Researcher: The target is a DUF1573 domain-containing protein from Desulfobacterales, possibly just one domain of it: MPPGGEGKIGIRIDSKGLSGPPVNKTITVLTSDPNHAELELTITGQVKPIAELSATVIRLTGNAGQEISKTITIAPTPGNPFKIKNVKAEKGMYFRHELVEKKQPDGVSYDLTVHNLKKEKGSYIDKLFIQTDSAISPVLEIRVMGFIRDGS

The starting design is a 93-residue minibinder: DDNDANKMLVFIIKLKHLGVTLEFTIPIGAKNRRFAYKIKKYGKIKVKIKPVYDPEKGKLTFYFRIGKIEFILSLKSESKDIFVITLEFKILN

Predicted structure:
């Protein structure tokens, strides 16, 4: 870089191309200053989940009159800590839920348990909204599907 | 499973010779996109980094100096899916 000079380097990134493996780019700037001859920037881009979920769909399958429940785990993705403030159903007609916080050596995790309340055969589709204290993404979504057979 | 509400975009910019990592996180499914950033320093290099965030323009800029050279590193959202990372450098008088 010449004395009294200036320069500009730009990289254009389409985030739709970042859903797969991480993409790396390197920019190297060479200067005329012998004490700072090189500046290197490495840029990595990736789409990541906000939370690690043991399942993204909760399926409650069984016979009417049976106790039917399912538990999934929810943990913040490493480097993106948050706590769950509340869990709300979109409709909430045919199930109830409970949330248990578990302390781990490296952070917090949660067990979310959903219990079927439908007493007759049939099916339902619903959703849980998980409200967090995350400034990045305050609400997560999990689908709930029930498939209840005749208990005869 | 490909629910945008549960996903985030992460950019990591490592400034190798300065011992600094800049991390940017942007929620994909949020209507009002807000950049979160973190400056992580490793090693014993003492470089003062000045962050400036303009949420209306969707632009986050870091200013730092090495000797007589001023560096301006910016991340800008050009559109919903397009981001531009720019490094400008200028020799100061």
């Amino acid at each position: 870089m010449p004395p009294g000079g200036e320069g500009k380097i730009g990289i254009r990134i389409d985030s739709k191309g970042l859903s797969g493996p991480p993409v790396n780019k390197t920019i190297t700037v060479l200067t005329s200053d012998p004490n700072h001859a090189e500046l290197e920037l490495t840029i990595t881009g990736q789409v990541k989940p906000i939370a690690e979920l043991s399942a993204t769909v909760i399926r409650l399958t069984g016979n009417a009159g049976q106790e039917i429940s399912k538990t999934i785990t929810i943990a913040p993705t490493p480097g993106n800590p948050f706590k769950i403030k509340n869990v709300k159903a979109e409709k909430g007609m045919y199930f109830r839920h409970e949330l248990v916080e578990k302390k781990q050596p490296d952070g917090v995790s949660y067990d979310l348990t959903v219990h079927n309340l439908k007493k007759e055969k049939g099916s339902y589709i619903d959703k849980l909204f998980i409200q967090t204290d995350s400034a990045i993404s305050p609400v997560l979504e999990i689908r709930v599907m029930g498939f209840i057979r005749d208990g005869s | 499973d490909d629910n945008d509400a549960n996903k985030m975009l992460v950019f990591i910019i490592k400034l190798k010779h300065l011992g600094v990592t800049l991390e940017f996180t942007i929620p994909i499914g949020a209507k009002n996109r807000r950049f979160a950033y973190k400056i992580k320093k490793y090693g014993k290099i003492k470089v003062k980094i000045k962050p400036v965030y303009d949420p209306e323009k969707g632009k986050l800029t870091f200013y730092f100096r090495i000797g007589k050279i001023e560096f301006i590193l910016s991340l800008k959202s050009e559109s919903k899916d397009i981001f531009v990372i720019t490094l400008e450098f200028k020799i100061l008088n």

How does it sit?

Modeller: Nothing here has been tested in an assay, so every structure and every effect on binding is a model's prediction. The binder's first strand pairs, backbone to backbone, with the target's stretch from Glu40 to Lys48. Its seventh strand pairs with the target's Gly5 to Ile13. Hydrophobic side chains pack along both, with salt bridges at the margins.

Researcher: What happens with valine in place of the binder's Ile13, in the first strand?

Modeller: The prediction is essentially unchanged, so the starting design remains the running best. Valine rests against the target's Ile43 just as isoleucine does. It is one carbon smaller but still branched and hydrophobic, which appears sufficient for this contact.

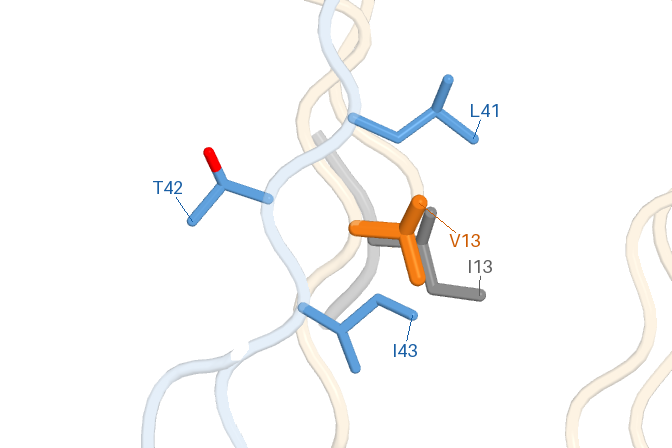
Valine in place of Ile13 beside the target's Leu41, Thr42 and Ile43, with the old side chain gray, the new one orange and target residues blue. Throughout, dashed lines are the polar contacts of just the one model drawn; only those that persist from model to model count as bonds in the text.

Researcher: And lysine in place of Ile13?

Modeller: That variant is predicted to bind far more weakly, and isoleucine stays. Lysine still reaches the target's Ile43, but it brings a charge to a hydrophobic spot without gaining a salt bridge. The binder's Ala5 and Asn6 also lose hold of the target's Glu141, though Asn6 finds other backbone partners. Since valine is tolerated, the likely problem is the cost of shielding a charge from water.

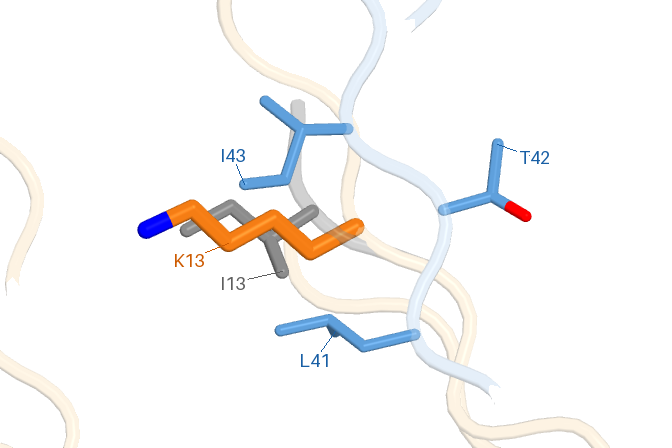
Lysine in place of Ile13, with the target's Leu41, Thr42 and Ile43.

Researcher: How does valine in place of Ile66, in the binder's fifth strand, compare?

Modeller: It comes out about level and is not kept. Isoleucine leans on the target's His36, while the shorter valine makes no lasting contact. The binder's His17 also slips off the target's Leu39 and Glu40. These contacts seem to contribute little.

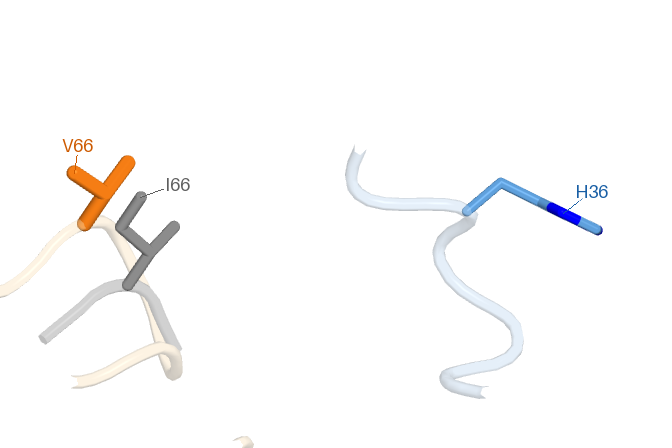
Valine in place of Ile66, near the target's His36.

Researcher: What about glycine in place of Ala36, in the binder's third strand?

Modeller: There is no appreciable change in the prediction, so alanine remains. Its methyl group lies against the target's Ile136, which glycine only grazes. So small a hydrophobic contact is apparently dispensable.

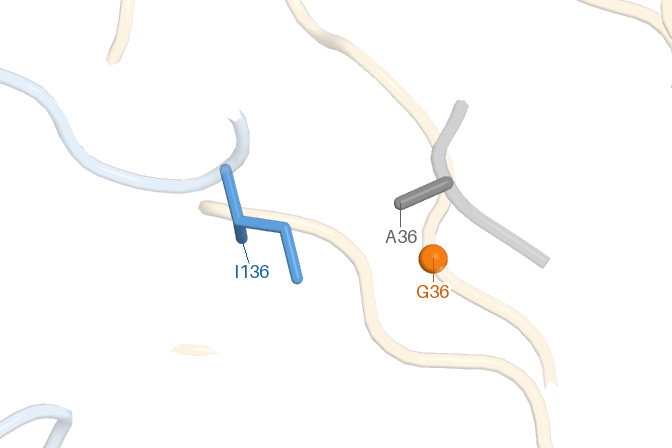
Glycine in place of Ala36, beside the target's Ile136.

Researcher: Take glutamate in place of Asp81, in the loop before the binder's seventh strand.

Modeller: The two designs are predicted to bind about equally, and aspartate stays. Both residues hydrogen-bond to the target's Ser15 through their backbone and form a salt bridge with its Lys16. The longer glutamate also approaches the target's Asp14, a like charge, without an evident penalty.

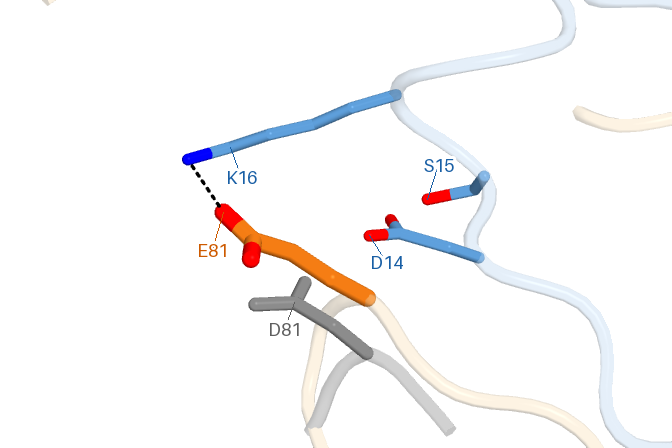
Glutamate in place of Asp81, with the target's Asp14, Ser15 and Lys16.

Researcher: What does threonine in place of Ile12 do in the binder's first strand?

Modeller: It is predicted to bind more tightly and becomes the running best. The backbone hydrogen bond to the target's Thr44 is the same with either residue. Side chains alternate faces along a strand, so this one should point away from where the binder's Ile13 packs, and a polar group may suit a more exposed face.

Nearby, the binder's Lys7 gains hydrogen bonds to the backbone of the target's Ser15 and Gly17. The binder's Leu9 moves from the target's Ser15 and Leu18 onto its Ile13, which the binder's Phe11 leaves. Whether these shifts cause the gain is unclear.

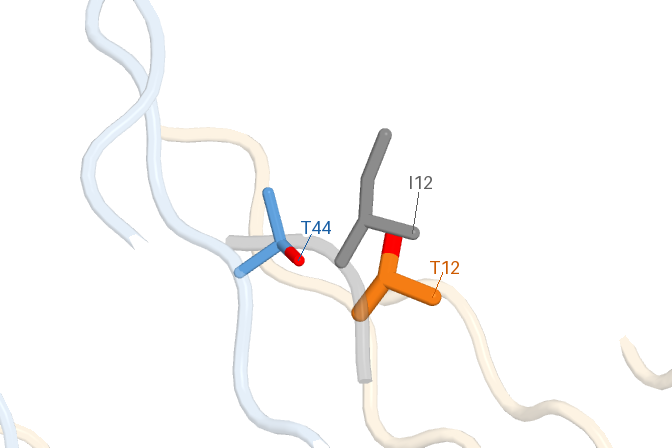
Threonine in place of Ile12, opposite the target's Thr44.

Researcher: With Thr12 carried forward, how does arginine in place of the binder's Lys40 fare?

Modeller: It ties, near enough, with the running best and is not adopted. From the third strand, either side chain donates a hydrogen bond to the backbone of the target's Gly79. Both are long and positive, so they plausibly do the same job.

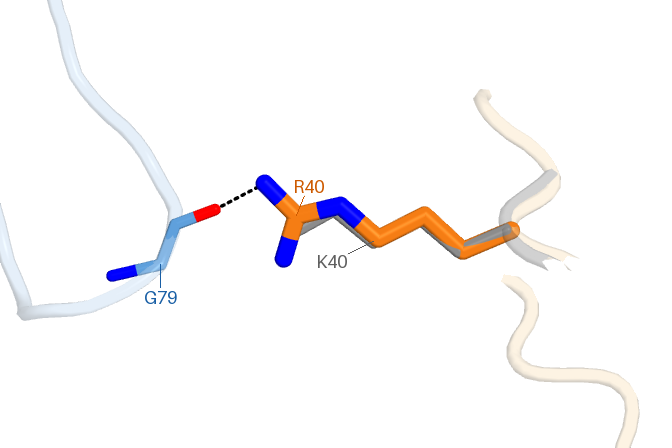
Arginine in place of Lys40, with the target's Gly79.

Researcher: And alanine in place of Leu87, in the binder's seventh strand?

Modeller: This variant comes out behind in the prediction, so leucine is retained. Alanine preserves the backbone hydrogen bond to the target's Ile9 but is too short to pack against that residue as leucine does. The contacts of the binder's Lys7, Leu9 and Phe11 also revert to their starting arrangement. I would infer that strand pairing here needs hydrophobic bulk to support it.

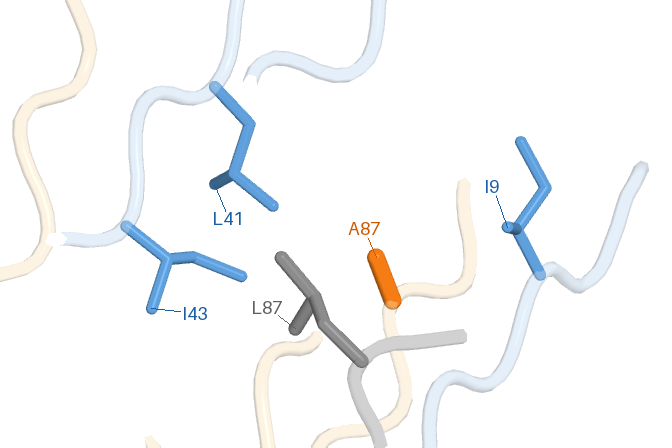
Alanine in place of Leu87, with the target's Ile9, Leu41 and Ile43.

Researcher: What about arginine in place of Glu70, in the binder's sixth strand?

Modeller: Predicted binding hardly moves, and glutamate stays. Neither side chain has a persistent contact with the target, which probably explains why reversing the charge matters so little. The binder's Asn32 settles against the target's Pro138, to no clear benefit.

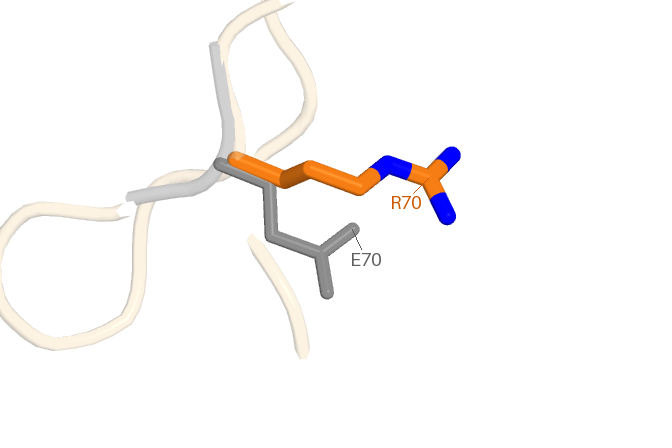
Arginine in place of Glu70, with no target residue near enough to be drawn.

Researcher: How about lysine in place of the binder's Thr12?

Modeller: It comes out roughly even in the prediction, so threonine remains. The backbone bond to the target's Thr44 again survives. Threonine and lysine differ greatly in shape and charge, yet threonine beats isoleucine and lysine matches threonine. That suggests this position favors polarity more than any particular shape.

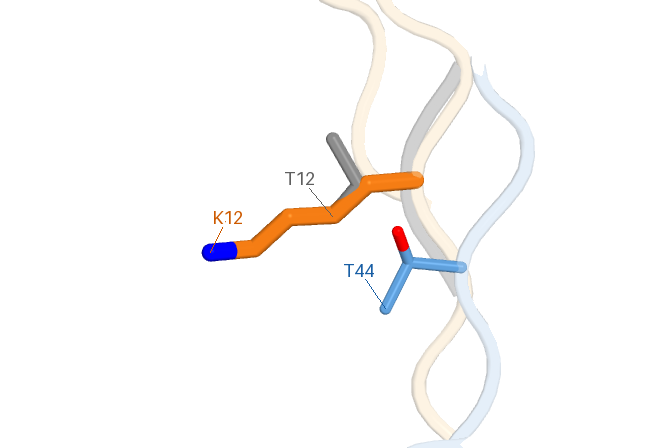
Lysine in place of Thr12, opposite the target's Thr44.

Researcher: What does glutamate in place of the binder's Asp81 do now that Thr12 is present?

Modeller: Again the prediction is much the same, and the mutation is left out. Both residues keep the backbone bonds to the target's Ser15 and lie against its Lys16, although neither forms the salt bridge in this background. Glutamate still nears the target's Asp14. A new salt bridge from the binder's Asp1 to the target's Arg143 brings no net advantage.

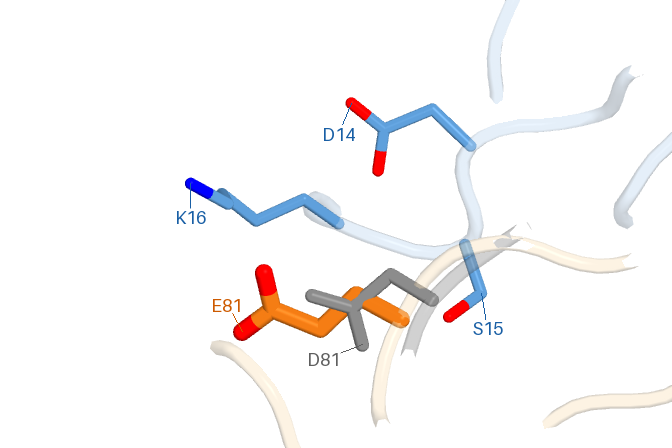
Glutamate in place of Asp81 in the Thr12 design, with the target's Asp14, Ser15 and Lys16.

Researcher: And lysine in place of Ile69, in the binder's sixth strand?

Modeller: It is predicted to bind more weakly, so the running best stands. In that design, isoleucine packs against the target's Leu39. Lysine gives this up for a salt bridge with the target's Asp33 and a hydrogen bond and packing with its His36. The binder's Phe71 takes over at Leu39, and its Lys7 loses the bonds to the target's backbone. The new polar contacts look attractive, but they compete with water and may not repay the loss of isoleucine's hydrophobic packing.

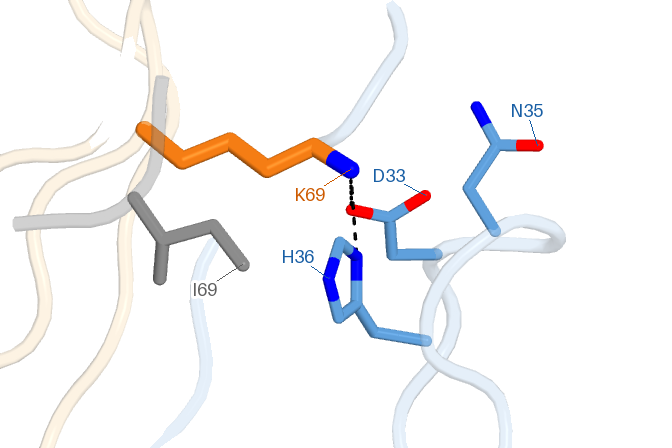
Lysine in place of Ile69, with the target's Asp33, Asn35 and His36 and the old binder laid onto the new pose.

Researcher: What follows from leucine in place of Phe83, in the binder's seventh strand?

Modeller: The predicted binding is about the same, and phenylalanine is kept. Leucine retains both the backbone bond to the target's Ile13 and the packing against its Ser15, so an aromatic ring seems unnecessary. Elsewhere, the binder's Phe11 and Phe71 gain hydrophobic contacts while its Leu87 leaves the target's Ile9, changes that may offset each other.

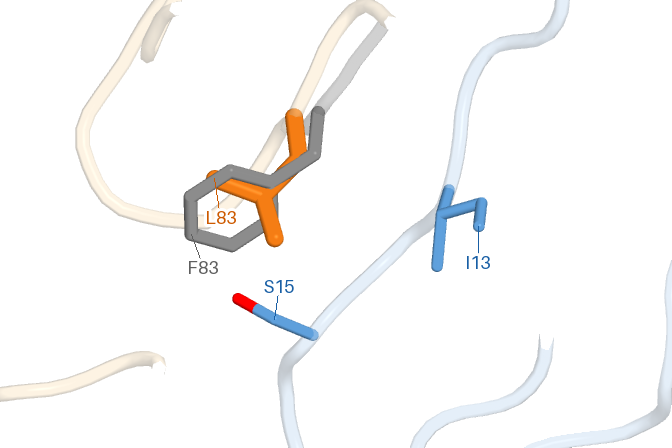
Leucine in place of Phe83, with the target's Ile13 and Ser15.

Researcher: How does histidine in place of Phe11, in the binder's first strand, turn out?

Modeller: It falls far behind in the prediction and is dropped. Phenylalanine only brushes the target's Thr44 and Gly45 in the running best, whereas histidine packs against its Ile13 and Gly45, so the direct contacts do not explain the loss. Position 11 should share a face with the binder's Ile13, and a polar ring may be costly among those hydrophobic neighbors. The binder's Lys7 also loses its bonds to the target's backbone.

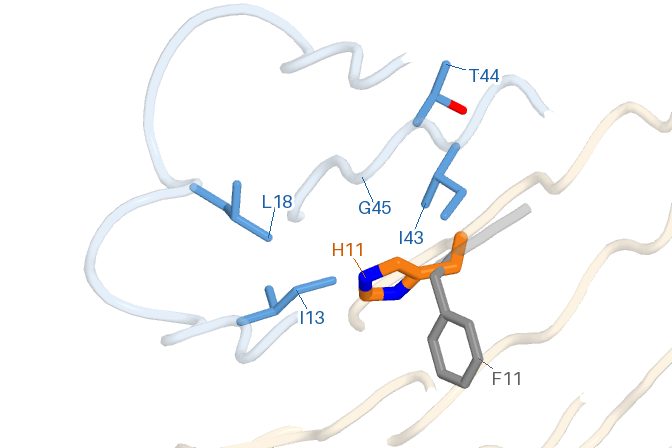
Histidine in place of Phe11, with the target's Ile13, Leu18, Ile43, Thr44 and Gly45.

Researcher: What about lysine in place of Pro27, in the binder's second strand?

Modeller: That comes out ahead in the prediction and becomes the running best. Proline simply rests on the target's Ile136. Lysine keeps that contact and adds hydrogen bonds to the target's Asn80 and the backbone of its Gly79. It probably helps by adding polar contacts without sacrificing packing, and removing proline may also suit the strand.

The binder's Met8 now reaches the target's Ile136, and its Leu9 moves onto the target's Val47. The binder's Lys7 loses its bonds to the target's backbone here too, so that loss alone is unlikely to explain the weaker variants.

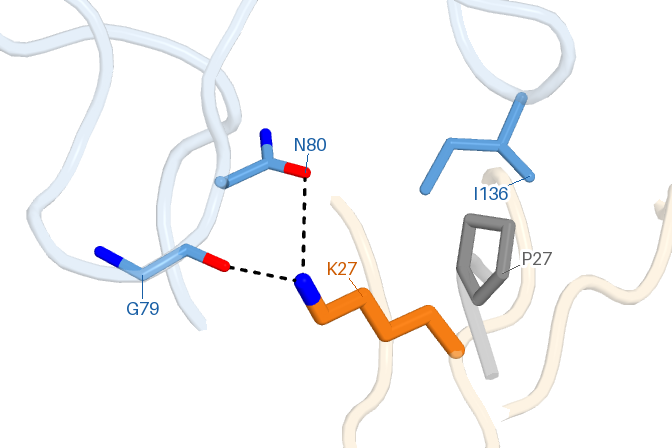
Lysine in place of Pro27, with the target's Gly79, Asn80 and Ile136 and the old binder laid onto the new pose.

Researcher: Which design is best overall?

Modeller: The one with threonine in place of Ile12 and lysine in place of Pro27. It is predicted to bind far more tightly than the starting design, with a confidently modelled interface. Its sequence is: DDNDANKMLVFTIKLKHLGVTLEFTIKIGAKNRRFAYKIKKYGKIKVKIKPVYDPEKGKLTFYFRIGKIEFILSLKSESKDIFVITLEFKILN

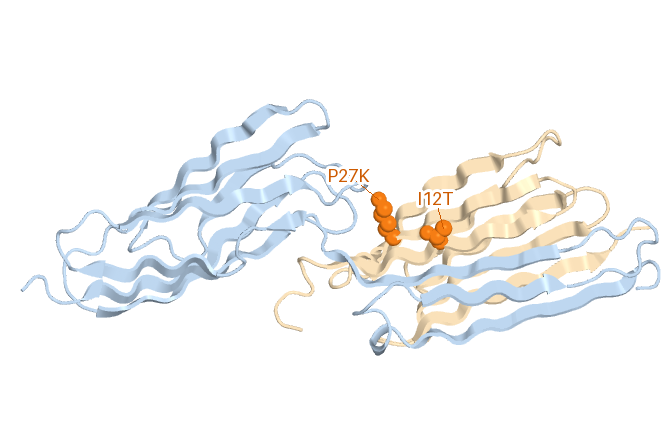
The whole final complex, with the target pale blue, the binder pale orange and the side chains that differ from the start as orange spheres.

Researcher: So what does this target want from a binder?

Modeller: The predictions favor two paired strands, one along the target's Glu40 to Lys48 and one along its Gly5 to Ile13, backed by hydrophobic side chains. On the binder, that means phenylalanine at 11, isoleucine or valine at 13 against the target's Ile43, and leucine's bulk at 87 against its Ile9. Isoleucine is preferred to lysine at 69, and either phenylalanine or leucine serves at 83.

They also favor a polar residue at binder position 12, and lysine at 27, where it spans the target's Ile136, Gly79 and Asn80. Positions 36, 40, 66, 70 and 81 tolerate the mutations tried. What they disfavor is charge at 13, a polar ring at 11, a small side chain at 87, and trading hydrophobic packing at 69 for a salt bridge.